Biochemist: What are the two sequences?

Structural biologist: The target, an NTF2-like protein from Aureobasidium, is: MTTSPSTHSFQDDQDFRRISWSWAKAYDTKDWALLRSICAPTVQWLYNSLNAQFVDKQMTIDEYVEEMSAMTGLGDPRLSTQHLLGAVVFEEVVFNGQCYIVGDWQAQASHRRILANGEVRVWDGFSYVRHYYARDVNHKWQLAGVQPHTVLISDGHPGLVLGKFD

The starting design, an 88-residue minibinder, is: GRELRRRLDRLARWLRDNPDADDDEKVDRMFDLLDDALDNPSLSDAEIRDAVFELQQAVGDPDVFWRVIQRAAVNSKNSLPVRRFYPF

In silico complex, binder last:
Amino acid sequence: MTTSPSTHSFQDDQDFRRISWSWAKAYDTKDWALLRSICAPTVQWLYNSLNAQFVDKQMTIDEYVEEMSAMTGLGDPRLSTQHLLGAVVFEEVVFNGQCYIVGDWQAQASHRRILANGEVRVWDGFSYVRHYYARDVNHKWQLAGVQPHTVLISDGHPGLVLGKFD
Amino acid sequence: GRELRRRLDRLARWLRDNPDADDDEKVDRMFDLLDDALDNPSLSDAEIRDAVFELQQAVGDPDVFWRVIQRAAVNSKNSLPVRRFYPF
């Protein structure tokens, strides 16, 4: 029935940690090849948990990379970020009839945008993010979903650092 | 398409020409345009996102702009074009 594990091992947990570390590094260093290398062919974009007015979406890896690499956001080298991941709990989740392992990570995303006039704009978000892991046909774990949730603190707001500037 | 472009150009010009206009009026005008665009099934997500970014540049004030984006997120089905402002 399911090709996803109903349980996971300590070694699997190490794979999840490497995947999520790579996700954060890919974002922060703008390494979109690295991001592609860790993702399933489709990625669940589960932002309804962040804001009830957002509709969850299934994206192809091409769509996901296009969204994340936009020059209005992470693709712009004038936007510097660090997506710091902290402690995590791993659990089994069934979503749309498919079994995943989910890592529920503490997350802090720091953002600094340098404007043409030298002004530095700041947005730091403090939240949790769930990363969904699933095995491919070769039993390799891949990132298959991203679900930010539980925004605790927002110093500034996204409109300070994201979009089109100067 | 063309109707959105005309409305956008008129609003962007008004924003540039009226930097001292009341913030609530700026928000209302920007939101009305965006809300109409979000309800128009003939417009692509890319067209709506481009309009959002042009309004961002035209209004200048990031807090006024952010008020518009938060208000536009009221309808979850129509909020997808603004999701780039939540990249976590």

Biochemist: Where do they meet?

Structural biologist: Binder helices 3 and 4 lie against the target's C-terminal stretch, H157 to K164. Helix 5 and the tail after it reach target W45, Y47, F54, E67 and W123. All structures and verdicts here come from prediction, not from measured affinities. Each mutant is compared with the template, the best binder so far.

Biochemist: Take Q56->R in helix 3. The glutamine hydrogen-bonds to the backbone of target L162 and K164 and rests against G163.

Structural biologist: That is predicted to be severely damaging, and the mutant cannot be placed reliably. An amide can both donate and accept hydrogen bonds, so the longer, donor-only arginine probably cannot match that backbone.

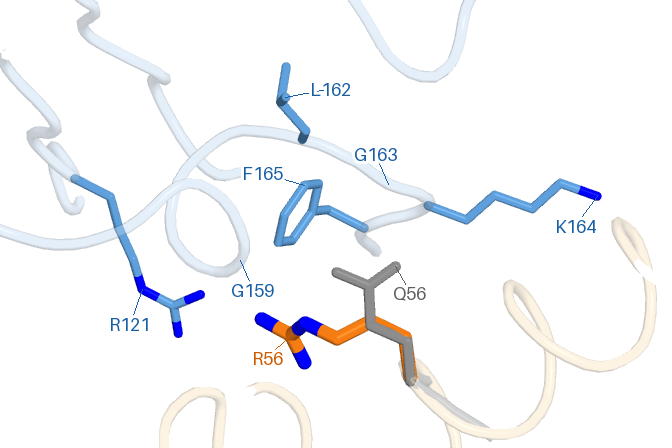
Q56->R, with the old side chain gray, the new one orange and target residues, including L162, G163 and K164, blue. Here and below, any dashes link polar atoms that lie close in one sampled model; the description keeps to bonds found in a majority of the models.

Biochemist: What about P62->A with F88->Y? In helix 4, P62 touches target R121 and L160. The terminal F88 touches target W123, and its backbone hydrogen-bonds to Y47.

Structural biologist: The modelled interface deteriorates sharply, leaving no dependable binding mode. Either the lost proline ring or the added hydroxyl could be responsible.

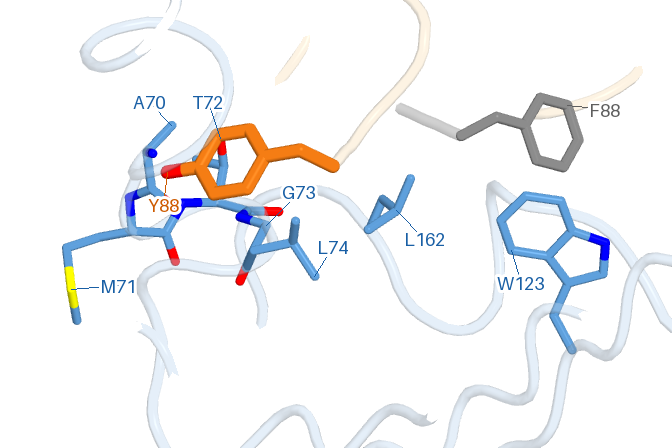
F88->Y, shown with target L74, W123 and L162.

Biochemist: And P81->I, in helix 5, where the proline has no lasting contact with the target?

Structural biologist: It is predicted to boost binding greatly, and becomes the template. I81 makes no lasting contact either, but binder V82 now meets target F54. Proline lacks the backbone NH used in helical hydrogen bonds, so replacing it may let this helix settle better.

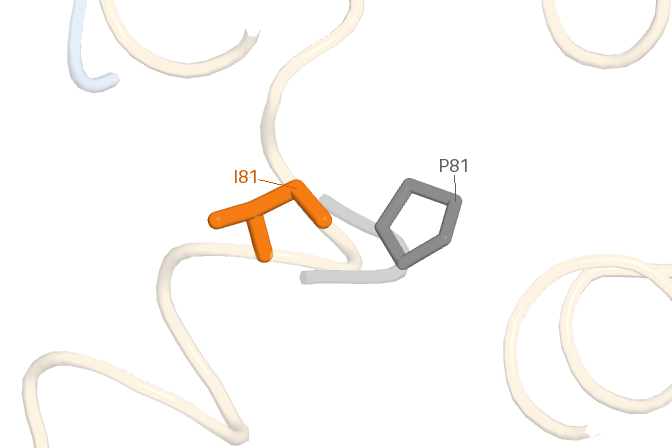
P81->I, with no target residue near enough to draw.

Biochemist: Next are N40->D in a loop and V68->A in helix 4. Neither original residue engages the target.

Structural biologist: The pair is computed to be highly unfavorable. The replacements also stay off the target, so contacts offer no explanation.

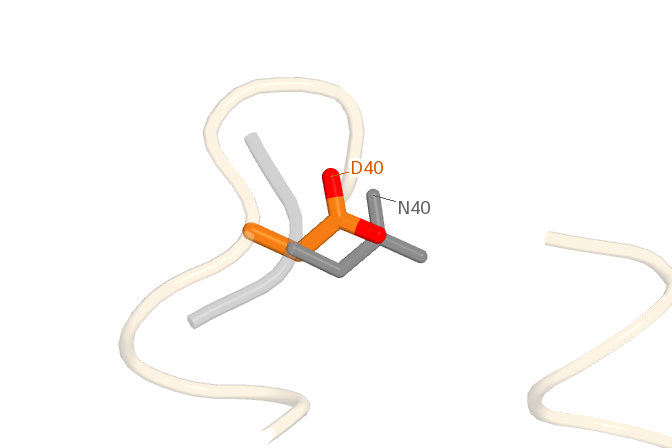
N40->D, with no target residue nearby.

Biochemist: What does V68->A do alone?

Structural biologist: By itself it is predicted to diminish binding greatly, so N40->D is not needed to explain the previous result. A68 remains clear of the target, yet binder F88 loses target L50. The valine may support the binder's own fold.

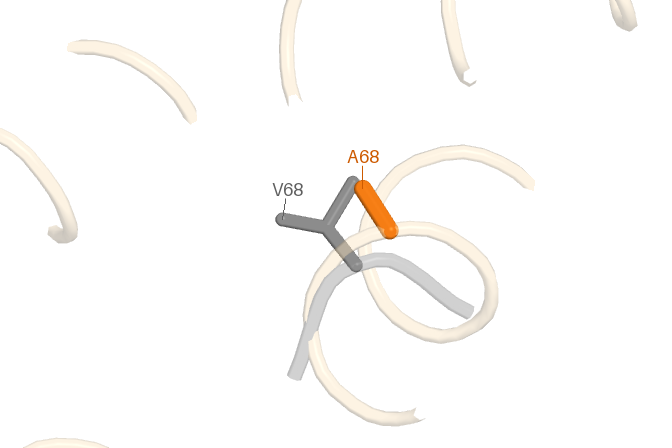
V68->A, with no target residue in range.

Biochemist: In the tail, P87 touches target W123 and L162, and its backbone hydrogen-bonds to Y47. How does P87->Y fare?

Structural biologist: The modelled interface deteriorates. Tyrosine contacts target Y47, L74 and L162, but gives up the hydrogen bond and W123. Binder R83 also trades its salt bridge with target E67 for a hydrogen bond to the V55 backbone. The compact, rigid proline probably shapes the tail better.

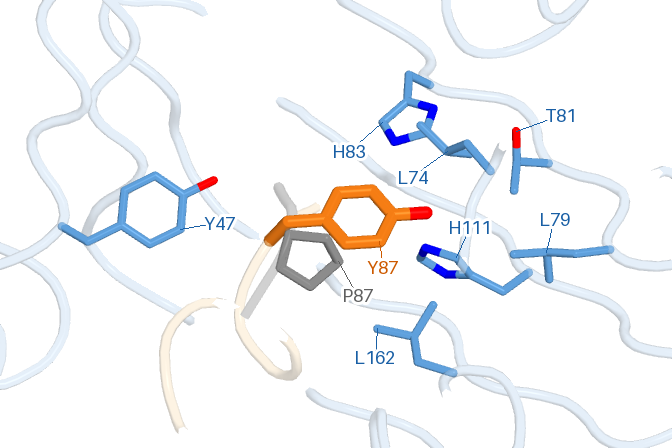
P87->Y, shown with target Y47, L74 and L162.

Biochemist: Consider F65->Y in helix 4, where the phenylalanine has no persistent target contact.

Structural biologist: This is predicted to be very damaging. Y65 reaches target G159, while binder P87 loses its hydrogen bond to target Y47 and binder F88 leaves target L50. Accommodating the hydroxyl may shift the binder.

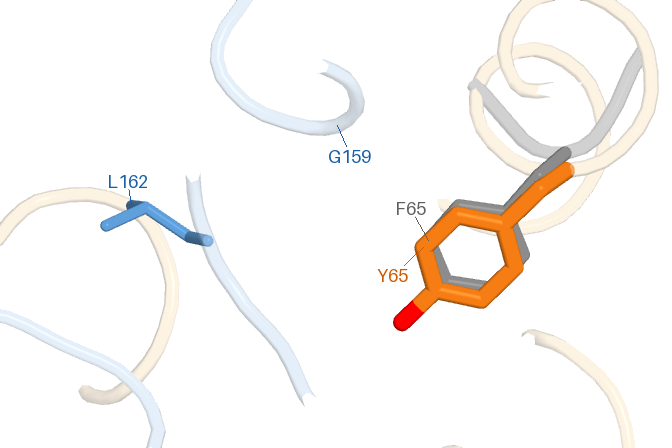
F65->Y, beside target G159 and L162.

Biochemist: What of F53->L? That helix 3 ring lies against target T72, G163 and K164.

Structural biologist: It is computed to be unfavorable. Leucine keeps the same partners, but binder W66 loses target G159 and binder Y86 stops resting on target Y47. A flat ring likely covers the exposed surface around a glycine better.

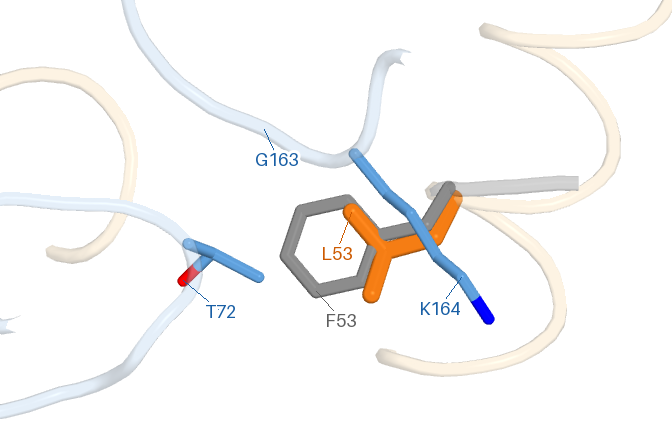
F53->L, beside target T72, G163 and K164.

Biochemist: In helix 4, A73 touches target F54. What happens with A73->R?

Structural biologist: Predicted binding diminishes steeply. Arginine loses that contact, binder P87 loses its hydrogen bond to target Y47, and binder F88 moves from target L50 and W123 to H83. A long, charged side chain seems a poor fit where a methyl group met an aromatic ring.

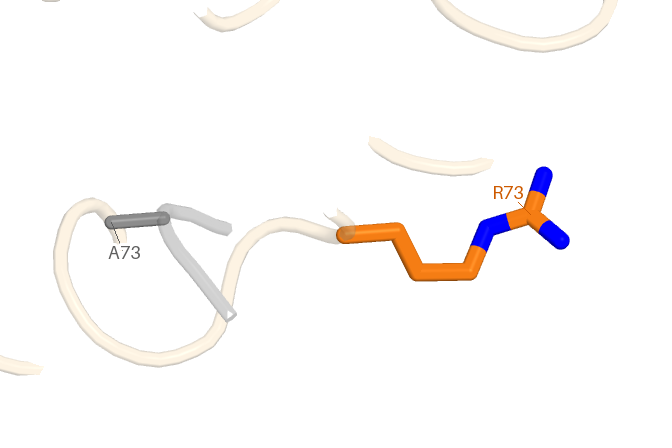
A73->R, with no target residue close enough to show.

Biochemist: Now W66->F with V82->F. In helix 4, W66 covers target H157, P158 and G159; in helix 5, V82 touches target F54.

Structural biologist: Together they are computed to be strongly unfavorable. F66 retains only H157 and P158, and F82 comes away from the target. One ring may be too small or the other too bulky, but this mutant cannot separate them.

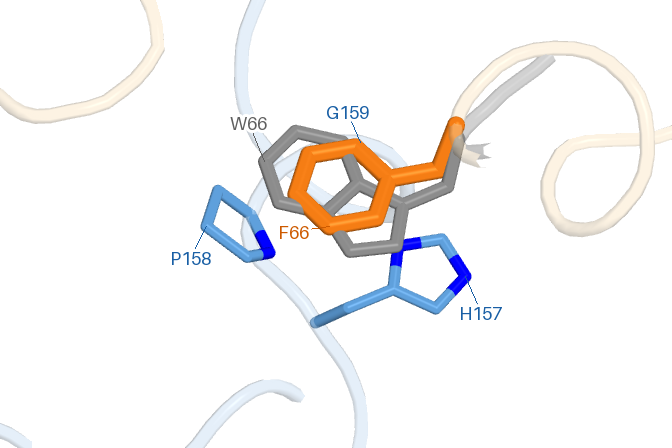
W66->F, beside target H157, P158 and G159.

Biochemist: And P62->L, replacing the proline against target R121 and L160?

Structural biologist: The modelled interface deteriorates drastically, with no trustworthy placement. Leucine is also nonpolar, so proline's shape or backbone restraint probably matters. That would fit the earlier mutant containing P62->A too.

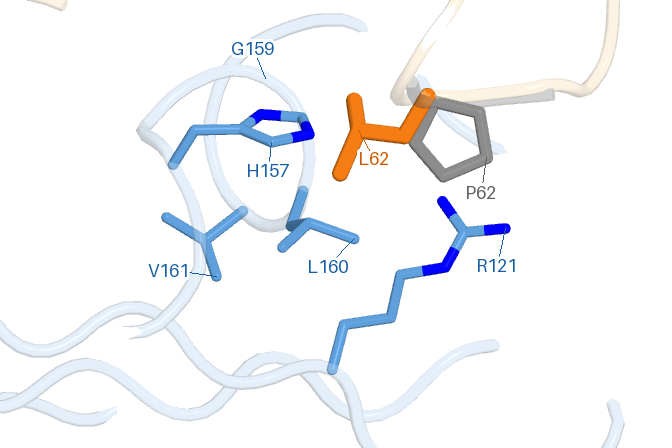
P62->L, shown with target R121, H157 and L160.

Biochemist: How about Q56->Y with F85->M? Q56 bonds to the backbone of target L162 and K164, and F85, in helix 5, leans on that same L162.

Structural biologist: The combination is predicted to be severely damaging, and its position on the target is uncertain. Like arginine, tyrosine presumably cannot reproduce the amide's hydrogen bonds, although the methionine may contribute.

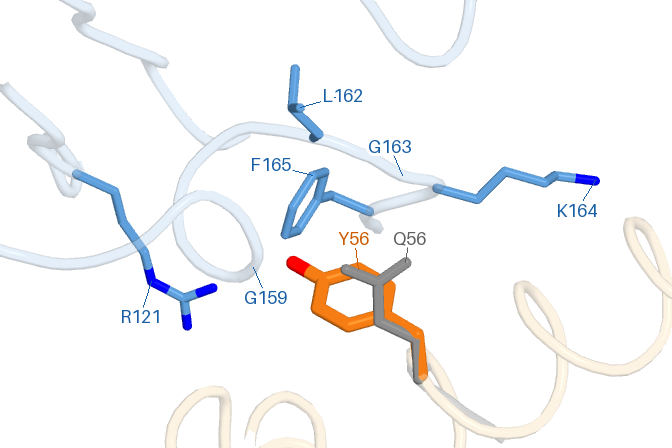
Q56->Y, shown with target L162, G163 and K164.

Biochemist: What if the ring against target L162 is changed alone, with F85->L?

Structural biologist: That is predicted to diminish binding greatly. Leucine only grazes L162, and helix 5 rearranges its contacts: binder R83 meets target F54 in place of V82 and loses its salt bridge to target E67. The larger ring likely holds this helix in position.

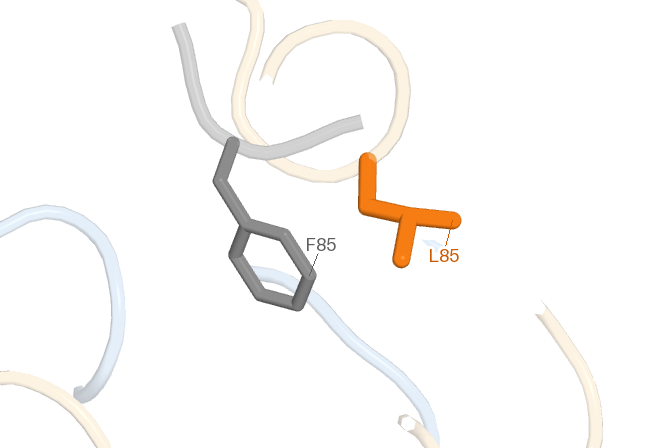
F85->L, with no target residue within drawing range.

Biochemist: Then D35->L in helix 2 with V52->I in helix 3, neither in regular contact with the target?

Structural biologist: The modelled interface improves, and this mutant becomes the template. Both replacements stay off the target. Binder W66 actually loses target G159 and binder P87 its hydrogen bond to target Y47, though binder R83 moves away from the like-charged target K57. Better packing within the binder is plausible, but neither mutation can be credited alone.

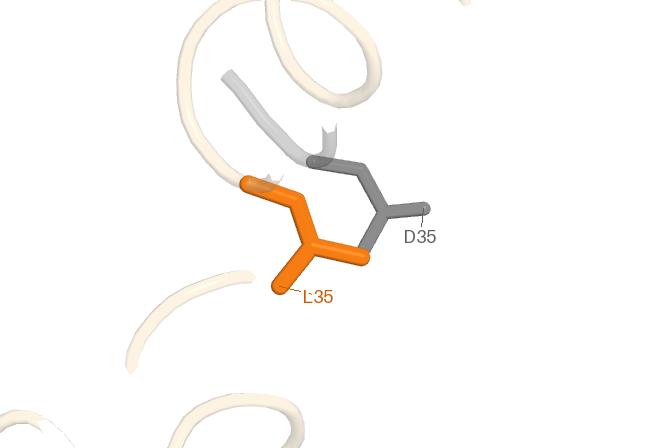
D35->L, with no target residue in the vicinity.

Biochemist: In helix 4, D63 hydrogen-bonds to target H157. What does D63->Q give?

Structural biologist: It is computed to be very unfavorable, and no convincing complex emerges. The histidine may need a short, negatively charged partner, whereas glutamine is longer and neutral.

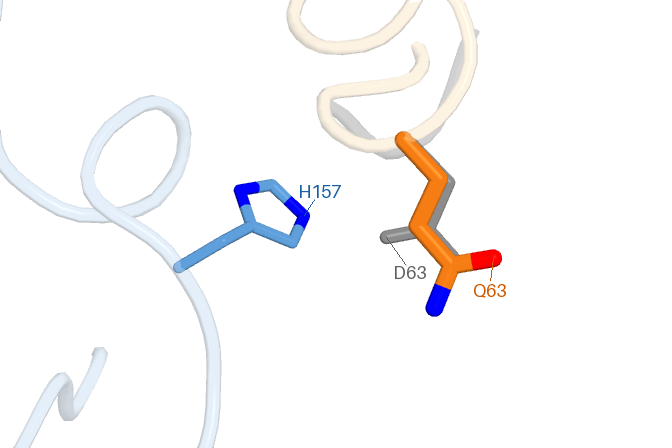
D63->Q, beside target H157.

Biochemist: And R84->I in helix 5, where the arginine forms a salt bridge with target E67?

Structural biologist: This is predicted to be advantageous, so the template now carries it. I84 merely brushes target L162, but binder R49 takes up the salt bridge to E67. Binder F88 regains target W123, although binder R83 again nears target K57. With another arginine available for E67, the charge at 84 appears dispensable.

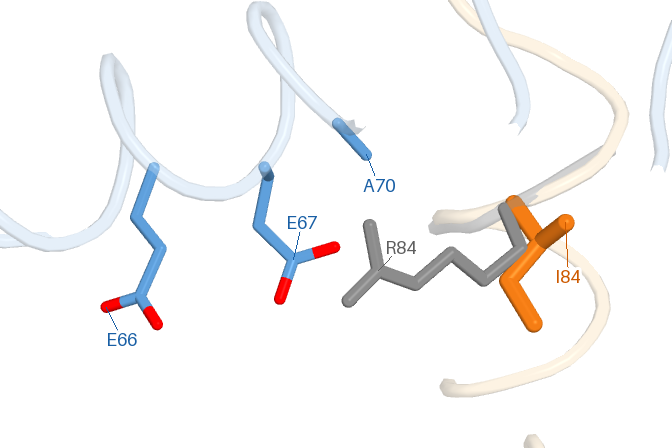
R84->I, shown with target E66, E67 and A70.

Biochemist: What about K77->I with V82->A? K77, in a loop, skims target V55, while V82 now nestles against target W45, Y47 and F54.

Structural biologist: Predicted binding diminishes. I77 lightly touches target Q53 and V55, and A82 keeps W45 and F54 but loses Y47. Among other shifts, binder F88 leaves target W123. Alanine may underfill this aromatic patch, though the loop mutation could share the blame.

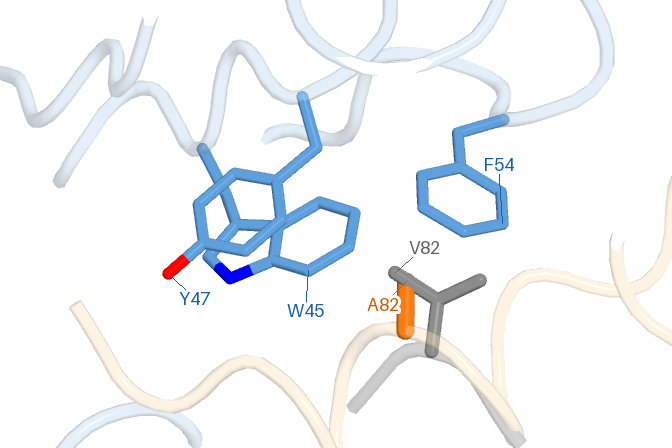
V82->A, beside target W45, Y47 and F54.

Biochemist: Take I84->W with F88->I. I84 is at the edge of target L162. F88 sits against target L50, W123 and P148, its backbone hydrogen-bonding to Y27 and Y47.

Structural biologist: The modelled interface deteriorates badly. W84 hydrogen-bonds to target E67, which loses its salt bridge with binder R49. I88 touches only target L74, giving up all the phenylalanine's contacts. Losing that anchor is a likely cause, but the mutations are not separated.

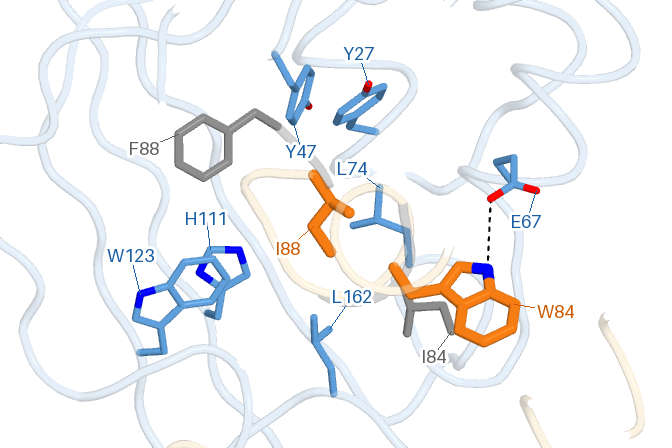
F88->I and I84->W, shown with target Y27, Y47, E67, L74 and W123.

Biochemist: Which design comes out best?

Structural biologist: The template carrying D35->L, V52->I, P81->I and R84->I. Its modelled interface is confident and greatly improved over the start. Its sequence is: GRELRRRLDRLARWLRDNPDADDDEKVDRMFDLLLDALDNPSLSDAEIRDAIFELQQAVGDPDVFWRVIQRAAVNSKNSLIVRIFYPF

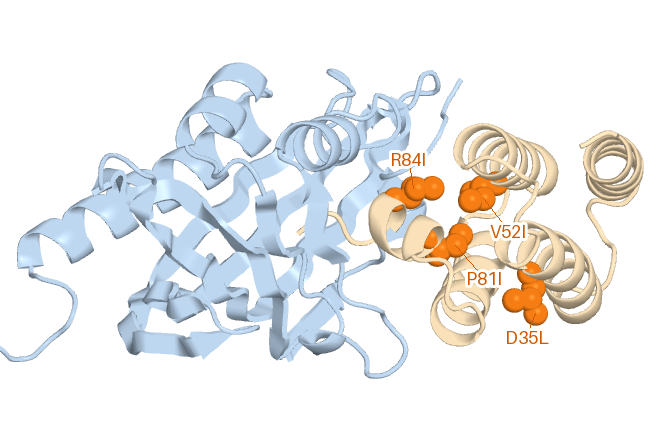
The whole final complex, with the target pale blue, the binder pale orange and side chains that differ from the start as orange spheres.

Biochemist: So what does this target want from a binder?

Structural biologist: Along its C-terminal stretch, the predictions favor an amide at binder position 56 for the L162 and K164 backbone, proline at 62 against R121 and L160, and aspartate at 63 for H157. They favor phenylalanine at 53 over target G163 and at 85 against target L162. Binder W66 covers target H157 and P158, though it is never changed alone.

At the target's aromatic patch, they favor a small residue at binder position 73 and proline at 87. Valine at 82 and phenylalanine at 88 also look suitable, on the evidence of double mutants only. Binder Y86 and F88 supply backbone hydrogen bonds to target Y47, while binder R49 and R83 pair with target E67.

Away from the main contacts, they favor isoleucine over proline at 81 and over arginine at 84, the L35 and I52 pair, and keeping F65 and V68. They argue against replacing the short polar anchors with longer side chains, shrinking the contacting rings, or putting a bulky charge against target F54.